# Editing a minibinder against a peptidoglycan recognition protein

The target was a peptidoglycan recognition protein family member from Bacillota, possibly a single domain of it: MLKQQLINSSKYDVKCPYEMNPEGICIHNTANDASAQNERDNVNREDNNAEVSFHIAIDDIESIQLIPFNRNTWHAGDGGSGQGNRRYISIEICYSKSGGDRLNKVEAMAARVAAKLLKDYGWGIDKVKAHRDFSNKNCPHRTDMNNLKQMIQSKLNG

The starting design was a 64-residue minibinder: QYYRDRLEGKDPDELIRIFKEAVEQVDEEFIAAFWDYVNKIPDKAIRRRLFRAMSKYGGQYLPH

A model of the two together, with the target as the first chain:
């Protein structure tokens, strides 16, 4: 279940300043072992002024939406007008530094969330992208996108 | 001393050049310090410019 814990609206000018009509989903690995709650709280910190943000953080026990889907995030490394940053809902898969069984559970949760979003927007699997599709970064570095897409497609079919 | 001396007083073009050198040298400790420095710059436009340069030239060393 996707839980909403939106960041303070005072952070919007830095973290999500532009309106967005979503065109798809962009998958990331956090490359750390912080929980989804910690990831959301870190973006919301008063002293976090970085141009780094995302819509959804997922761990092995919950999925948190921290930024509204009608606003951009700074997730894709493709700049102020980049397609990834301006048009894609960003999902961060937590516990992706250590990997292992916990990451497998997070990926299963991420597939469920992504499938729900694809259904809600009337999208197919072709609308699921990775950070590396928008800029030169090896992200996601642990999650196999072909395997994740197969899981998502399975949930779309069921 | 090194981090502050290397960063304070520099304009954005100079800071970008310094960052690119740190990436070339794979100086991860300095890159983390550079991130912390940029995060504390009060001017939003300068912060934005520097974070975008960091993403472009050394994104593999940044969180997320």
């Amino acid at each position: 279940m996707l839980k909403q814990q939106l960041i303070n609206s005072s952070k919007y000018d830095v973290k999500c300043p532009y309106e967005m009509n979503p065109e798809g989903i962009c998958i990331h690995n956090t490359a750390n072992d912080a929980s989804a709650q910690n990831e959301r709280d870190n973006v919301n910190r008063e002293d976090n002024n970085a141009e780094v943000s995302f819509h959804i953080a997922i761990d092995d026990i919950e999925s948190i939406q921290l930024i509204p889907f009608n606003r951009n995030t700074w997730h894709a490394g493709d700049g102020g007008s980049g397609q990834g940053n301006r048009r894609y809902i960003s999902i961060e898969i937590c516990y992706s530094k250590s990997g292992g069984d916990r990451l497998n559970k997070v990926e299963a949760m991420a597939a469920r969330v992504a499938a729900k979003l694809l259904k809600d927007y009337g999208w197919g699997i072709d609308k699921v992208k990775a950070h590396r599709d928008f800029s030169n970064k090896n992200c996601p570095h642990r999650t196999d996108m072909n395997n994740l897409k197969q899981m998502i497609q399975s949930k779309l079919n069921g | 001393q090194y981090y502050r001396d290397r960063l304070e007083g520099k304009d954005p073009d100079e800071l970008i050049r310094i960052f690119k050198e740190a990436v070339e040298q794979v100086d991860e400790e300095f890159i983390a310090a550079f991130w912390d420095y940029v995060n504390k710059i009060p001017d939003k436009a300068i912060r934005r410019r520097l974070f975008r340069a960091m993403s472009k030239y050394g994104g593999q060393y940044l969180p997320h």

The site was made largely of target loops, including the stretch from D47 to V52 and another around K137. It offered acidic side chains at D13, E39, E51 and E92, and nonpolar surface at A50, V52 and F54. The binder faced it with its third and fourth helices and its C-terminal tail.

All structures were computed, and the effect of each edit was inferred from how a model rated the interface, with nothing measured. Each mutant was compared with the parent sequence, meaning the best design up to that point.

## 1. H64->K

We began at the binder's last residue. H64 lay against target T30, V52, F54 and E92, hydrogen-bonded to E39 and E92, and reached K137 through its backbone.

Lysine was predicted to weaken binding greatly, and the model could not place the mutant reliably. A positive charge might have seemed a natural partner for glutamates, but a flexible chain probably could not replace a flat ring against the nonpolar side chains.

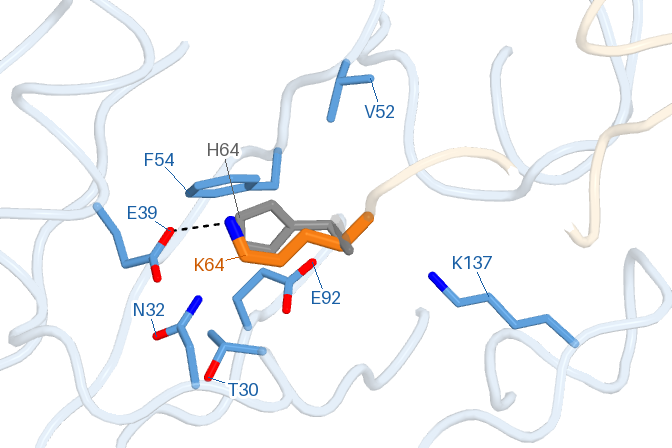
H64->K beside target T30, E39, V52, F54 and E92, with the old side chain in gray, the new one in orange and target residues in blue. These views use one predicted model apiece and draw its polar contacts as dashes; some don't hold up in repeat predictions, and the text doesn't count them.

## 2. R47->V

Binder R47, in helix 4, rested against target N49. With valine there, the mutant was a far poorer predicted binder and had no dependable docking position. Valine is short and favors helices less than arginine does, so lost reach or a less stable helix could have been responsible.

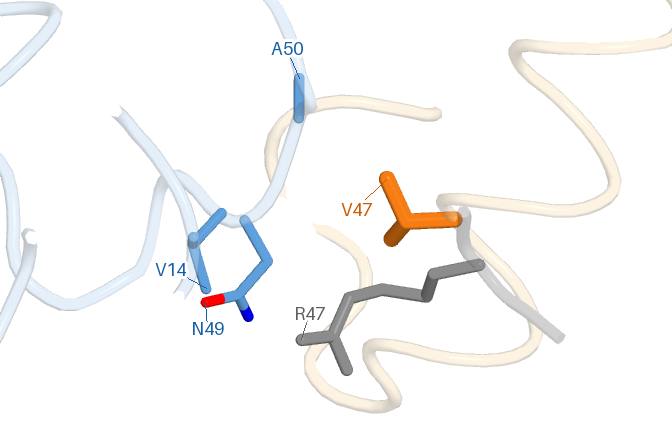
R47->V with target V14, N49 and A50.

## 3. K56->F

K56, also in the binder's fourth helix, had no lasting contact with the target. The phenylalanine mutant scored below the parent sequence, and its placement was uncertain. Contacts did not explain this, although exposing a greasy ring in place of a soluble side chain may have been unfavorable.

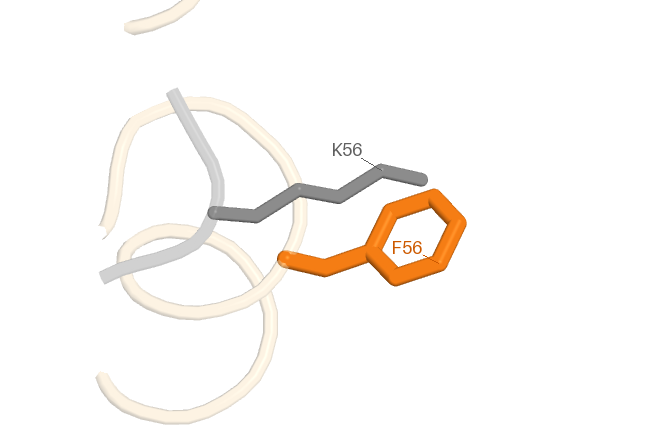
K56->F, with no target residue near enough to draw.

## 4. R47->F

This edit put an aromatic ring in place of the binder arginine that leaned on target N49. It was expected to hurt badly, and no convincing complex emerged. Since both small and large hydrophobic replacements had fared poorly, arginine's long, polar, charged side chain seemed to matter beside the target's asparagine-rich loop.

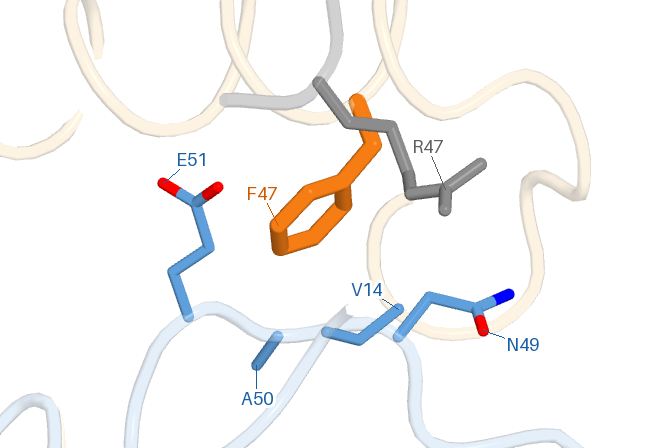
R47->F with target V14, N49, A50 and E51.

## 5. G59->Q

G59, in the binder's tail, only grazed target K137. Glutamine was predicted to strengthen binding, and this mutant became the parent sequence.

The new side chain hydrogen-bonded to target H131 and S135 and lay against K137. Elsewhere, binder R48 gained a salt bridge to target E51. An uncharged amide can both donate and accept hydrogen bonds, which probably suited a polar patch that glycine had left unused.

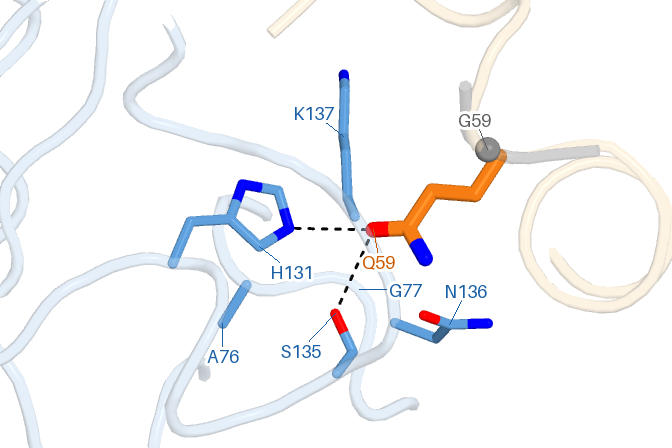
G59->Q with target H131, S135, N136 and K137.

## 6. F51->S/Q59->L/H64->T

Binder F51 sat against target A50, and Q59 held the contacts just described. H64 still occupied its site among target T30, E39, V52, F54 and E92, its backbone now bonding to H131.

The triple mutant was expected to be a much weaker binder, and the model found no trustworthy arrangement for it. Losing both rings and the amide could have been costly, but their shares could not be separated.

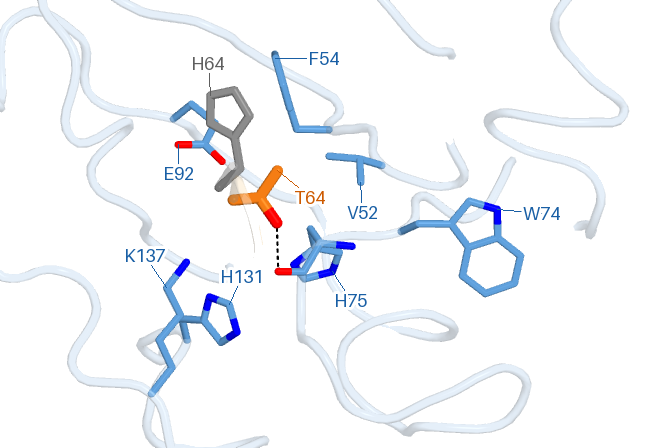
H64->T, one of this mutant's edits, with target V52, F54, W74, E92 and H131.

## 7. F51->K

Here binder F51, the ring against target A50, was changed alone. Lysine scored far below the parent sequence and left the binding geometry unresolved. Target E51 was nearby, yet any attraction to it apparently could not make up for a nonpolar ring, which may also have supported the binder's own fold.

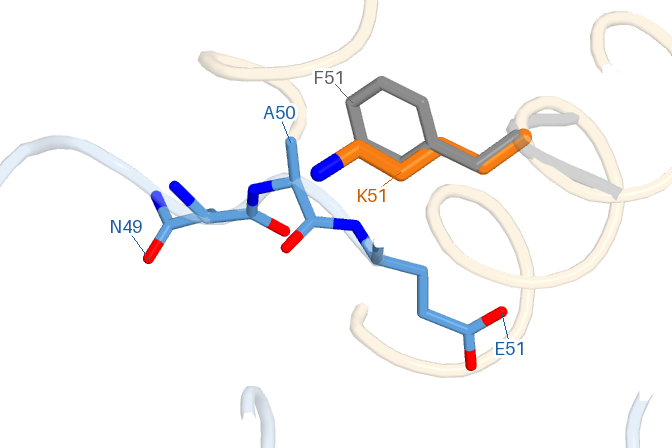
F51->K, overlaid on the parent's pose, with target N49, A50 and E51.

## 8. P63->L

Binder P63 made only glancing contact with target V52 and K137. Leucine was predicted to weaken binding sharply.

It still brushed V52, but its neighbors lost backbone hydrogen bonds: binder L62 to target K137, and binder H64 to target H131. Proline restricts the backbone, so it had probably been holding the tail in a shape that presented those groups.

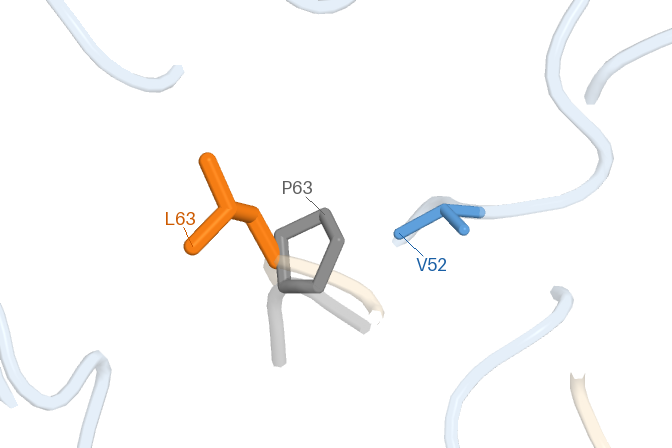
P63->L with target V52.

## 9. R52->L

Binder R52, in helix 4, lay along target E51 and formed a salt bridge with it. The leucine mutant was a much poorer predicted binder.

Leucine settled against target G79 instead. Binder K44 gained packing on target D13, while binder R48 bonded to the D13 backbone and pressed against E51. These additions apparently did not repay the lost charge pair.

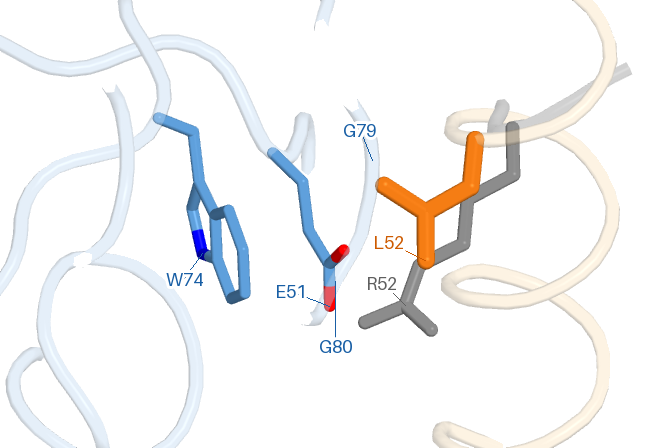
R52->L with target E51, W74, G79 and G80.

## 10. F51->L/R52->L

These edits replaced the binder's ring on target A50 and its salt bridge to target E51. Together they were expected to hurt severely, and no reliable pose was found. R52->L had already been very costly alone, so this said little about whether leucine could stand in for F51.

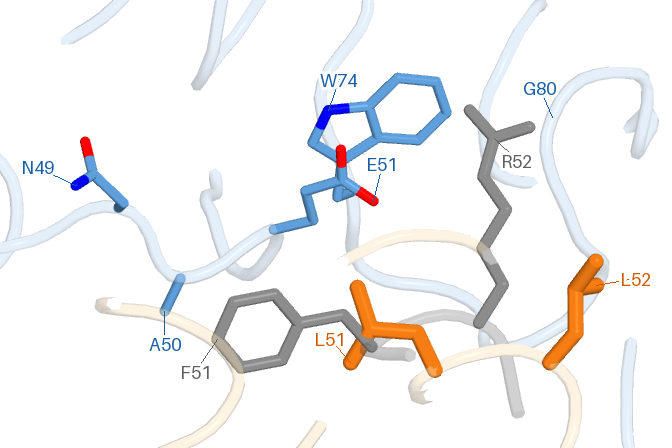
F51->L/R52->L with target N49, A50, E51, W74 and G80.

## 11. Q59->K

Binder Q59 hydrogen-bonded to target H131 and S135 and rested on K137. Lysine was expected to make a far weaker binder, one the model could not dock with confidence. Its amine cannot accept hydrogen bonds, and its positive charge may have been repelled by K137.

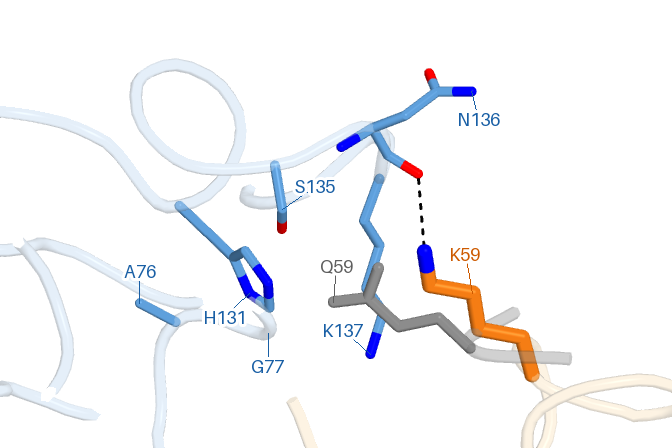
Q59->K with target H131, S135, N136 and K137.

## 12. Q59->R

Arginine was next to replace the binder glutamine at target H131, S135 and K137. This mutant scored far below the parent sequence, again without a settled position. Both long cations had done poorly where glycine was tolerated and glutamine favored, suggesting that the patch disfavored positive charge, extra length or both.

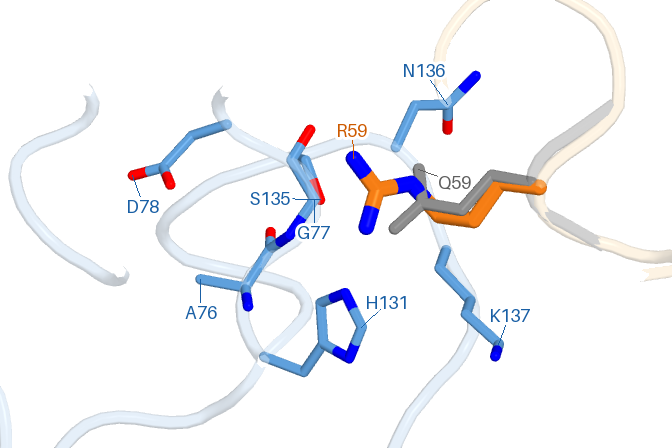
Q59->R, overlaid on the parent's pose, with target H131, S135, N136 and K137.

## 13. S55->G/L62->M

Binder S55, in helix 4, just reached target G77, while L62 bonded to target K137 through its backbone. The pair of edits was predicted to weaken binding.

M62 kept the backbone bond, and G55 had no persistent contact. Binder R48 gained packing on target E51, but binder N39 stopped packing on target N49. Glycine might have loosened the helix, though neither edit was tested alone.

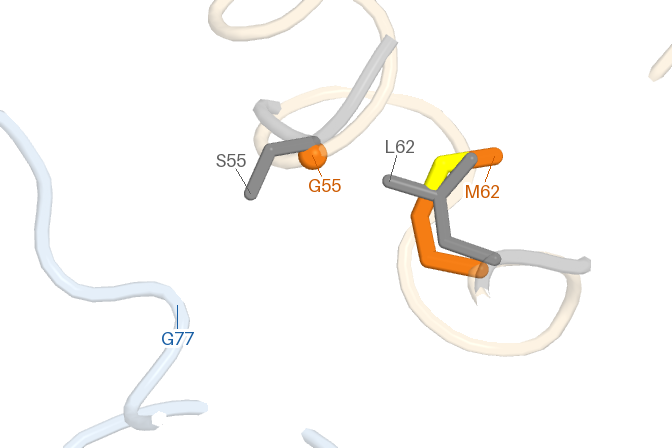
S55->G/L62->M with target G77.

## 14. R48->V

In the parent sequence, binder R48 formed a salt bridge with target E51. Valine was expected to hurt greatly, and the complex was no longer well defined. A short, uncharged, branched side chain could not pair with the glutamate and may also have destabilized helix 4.

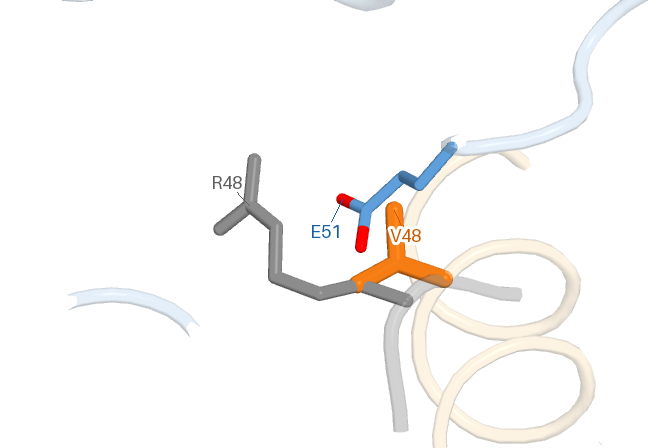
R48->V with target E51.

## 15. D5->E/H64->Y

Binder D5, in helix 1, had no regular target contact. H64 packed among target T30, V52, F54 and E92, with hydrogen bonds to E39, E92 and, through its backbone, H131. The mutant was a better predicted binder, and both edits were carried forward.

E5 stayed out of contact. Y64 kept the packing and the bonds to E39 and H131, gave up the bond to E92, and added packing on E39 and a backbone bond to K137. A larger ring with a polar tip plausibly suited this mixed surface, although a contribution from D5->E could not be excluded.

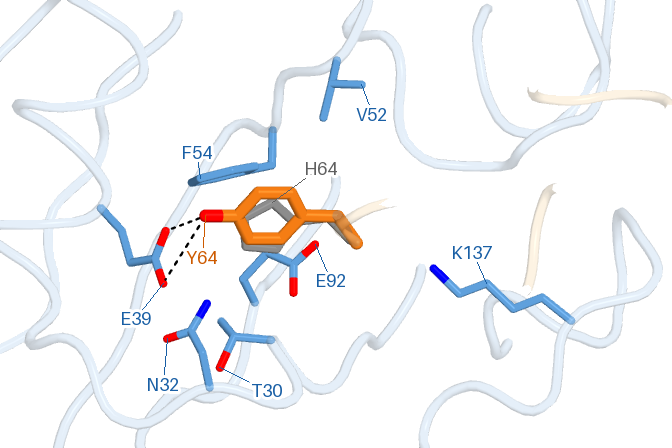
H64->Y with target T30, E39, V52, F54, E92 and K137.

## 16. V26->A/K40->D/S55->M

Neither binder V26, in a loop, nor K40, in helix 3, touched the target consistently, and S55 only skimmed target G77. These edits were expected to help, and the mutant became the parent sequence.

A26 and D40 made no stable contacts either, while M55 lightly touched target V52. The contacts offered little explanation, and no single edit could be credited.

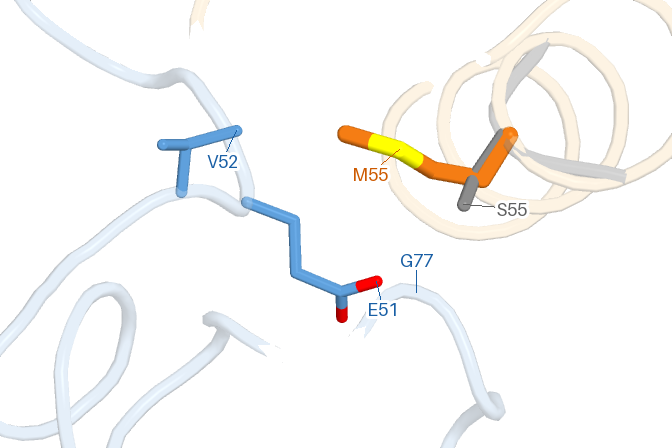
S55->M with target E51, V52 and G77.

## 17. R48->K/M55->I/P63->E

By now binder R48 only brushed target E51, and M55 and P63 made similarly light contact with target V52 and K137, respectively. The mutant was expected to be a far weaker binder, and its pose was uncertain. Losing the proline may have disturbed the tail, as in mutant 8, but the other edits could also have contributed.

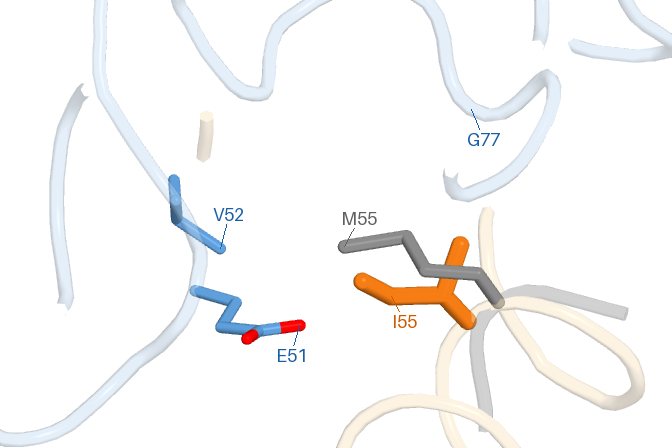
M55->I, one of this mutant's edits, with target E51, V52 and G77.

## 18. R52->I

Binder R52 still lay against target E51 and formed its salt bridge. Isoleucine scored below the parent sequence.

It made only faint contact with target G79 and G80, while binder R48 packed on E51 and gained a hydrogen bond to target Y18. As with leucine, a hydrophobic side chain seemed unable to replace the charge pair. The penalty was smaller this time, though the parent also differed.

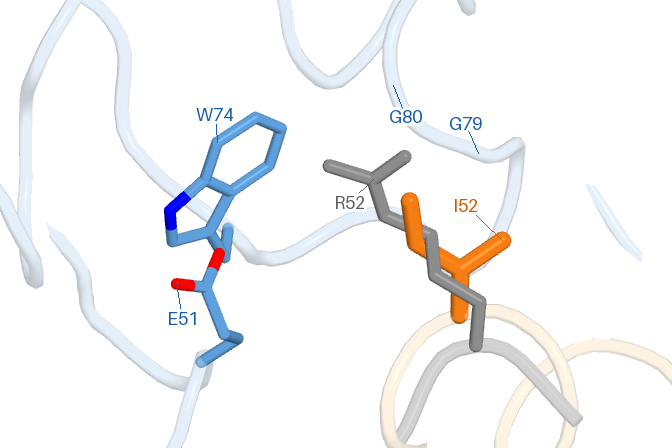
R52->I with target E51, W74, G79 and G80.

## 19. L62->F

Binder L62 engaged the target through a backbone hydrogen bond to K137. Phenylalanine was predicted to strengthen binding, and the edit was kept.

That bond remained, and new ones appeared nearby. The backbone of binder Q59 bonded to target K137, while binder Y64 gained a backbone-to-backbone bond with target T30 and a hydrogen bond to N32. The ring itself made no evident target contact, so it may have acted by positioning the tail.

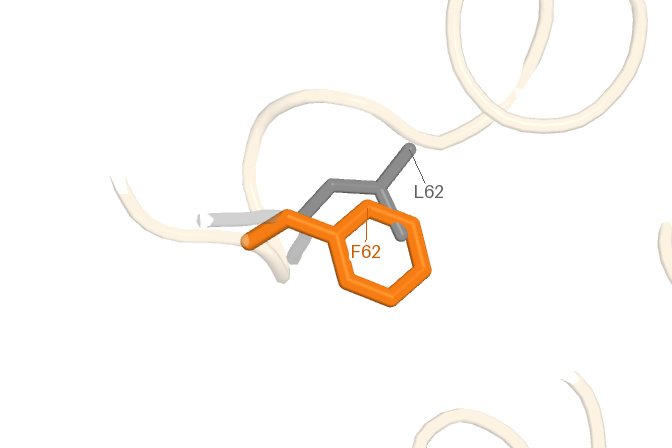
L62->F, with no target residue near enough to draw.

## The best design and what the target favored

Mutant 19 was the best overall: QYYRERLEGKDPDELIRIFKEAVEQADEEFIAAFWDYVNDIPDKAIRRRLFRAMMKYGQQYFPY

It carried D5->E/V26->A/K40->D/S55->M/G59->Q/L62->F/H64->Y. Its interface was modelled with confidence, and it was a far better predicted binder than the starting design.

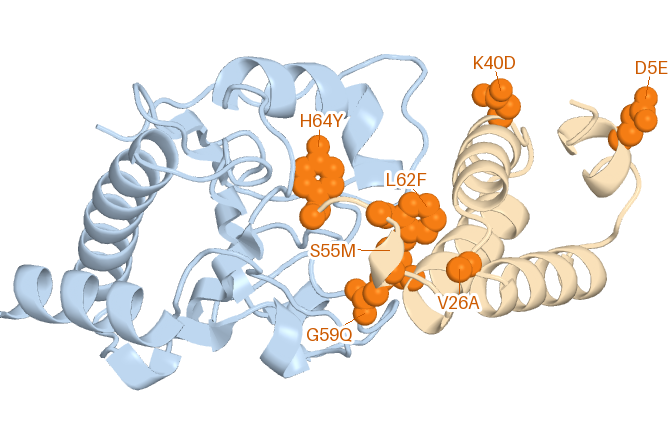
The final complex, with the target in pale blue, the binder in pale orange and side chains that differ from the start as orange spheres.

Along the binder's helices, the predictions favored keeping an aromatic F51 against target A50 and E51, and arginines at 47, beside target N49, and at 52, paired with E51. Arginine was also preferred to valine at 48, although its contact varied. Binder W35 on target A50 and V52, N39 bonding to the target's D47 to A50 loop, and K44 paired with target D13 completed this face, but were never edited.

In the binder's tail, the predictions favored a neutral amide at 59 for target H131 and S135, phenylalanine at 62 and a shape-holding proline at 63. Position 64 seemed to need a ring with a polar group, able to pack on target T30, V52 and F54 while hydrogen-bonding to E39.

The predictions argued against hydrophobic replacements for the helix 4 arginines or K56, lysine at 51 or 64, and a long cation at 59. They also argued for caution with lightly touching residues such as P63, which appeared to position their neighbors' backbones against the target.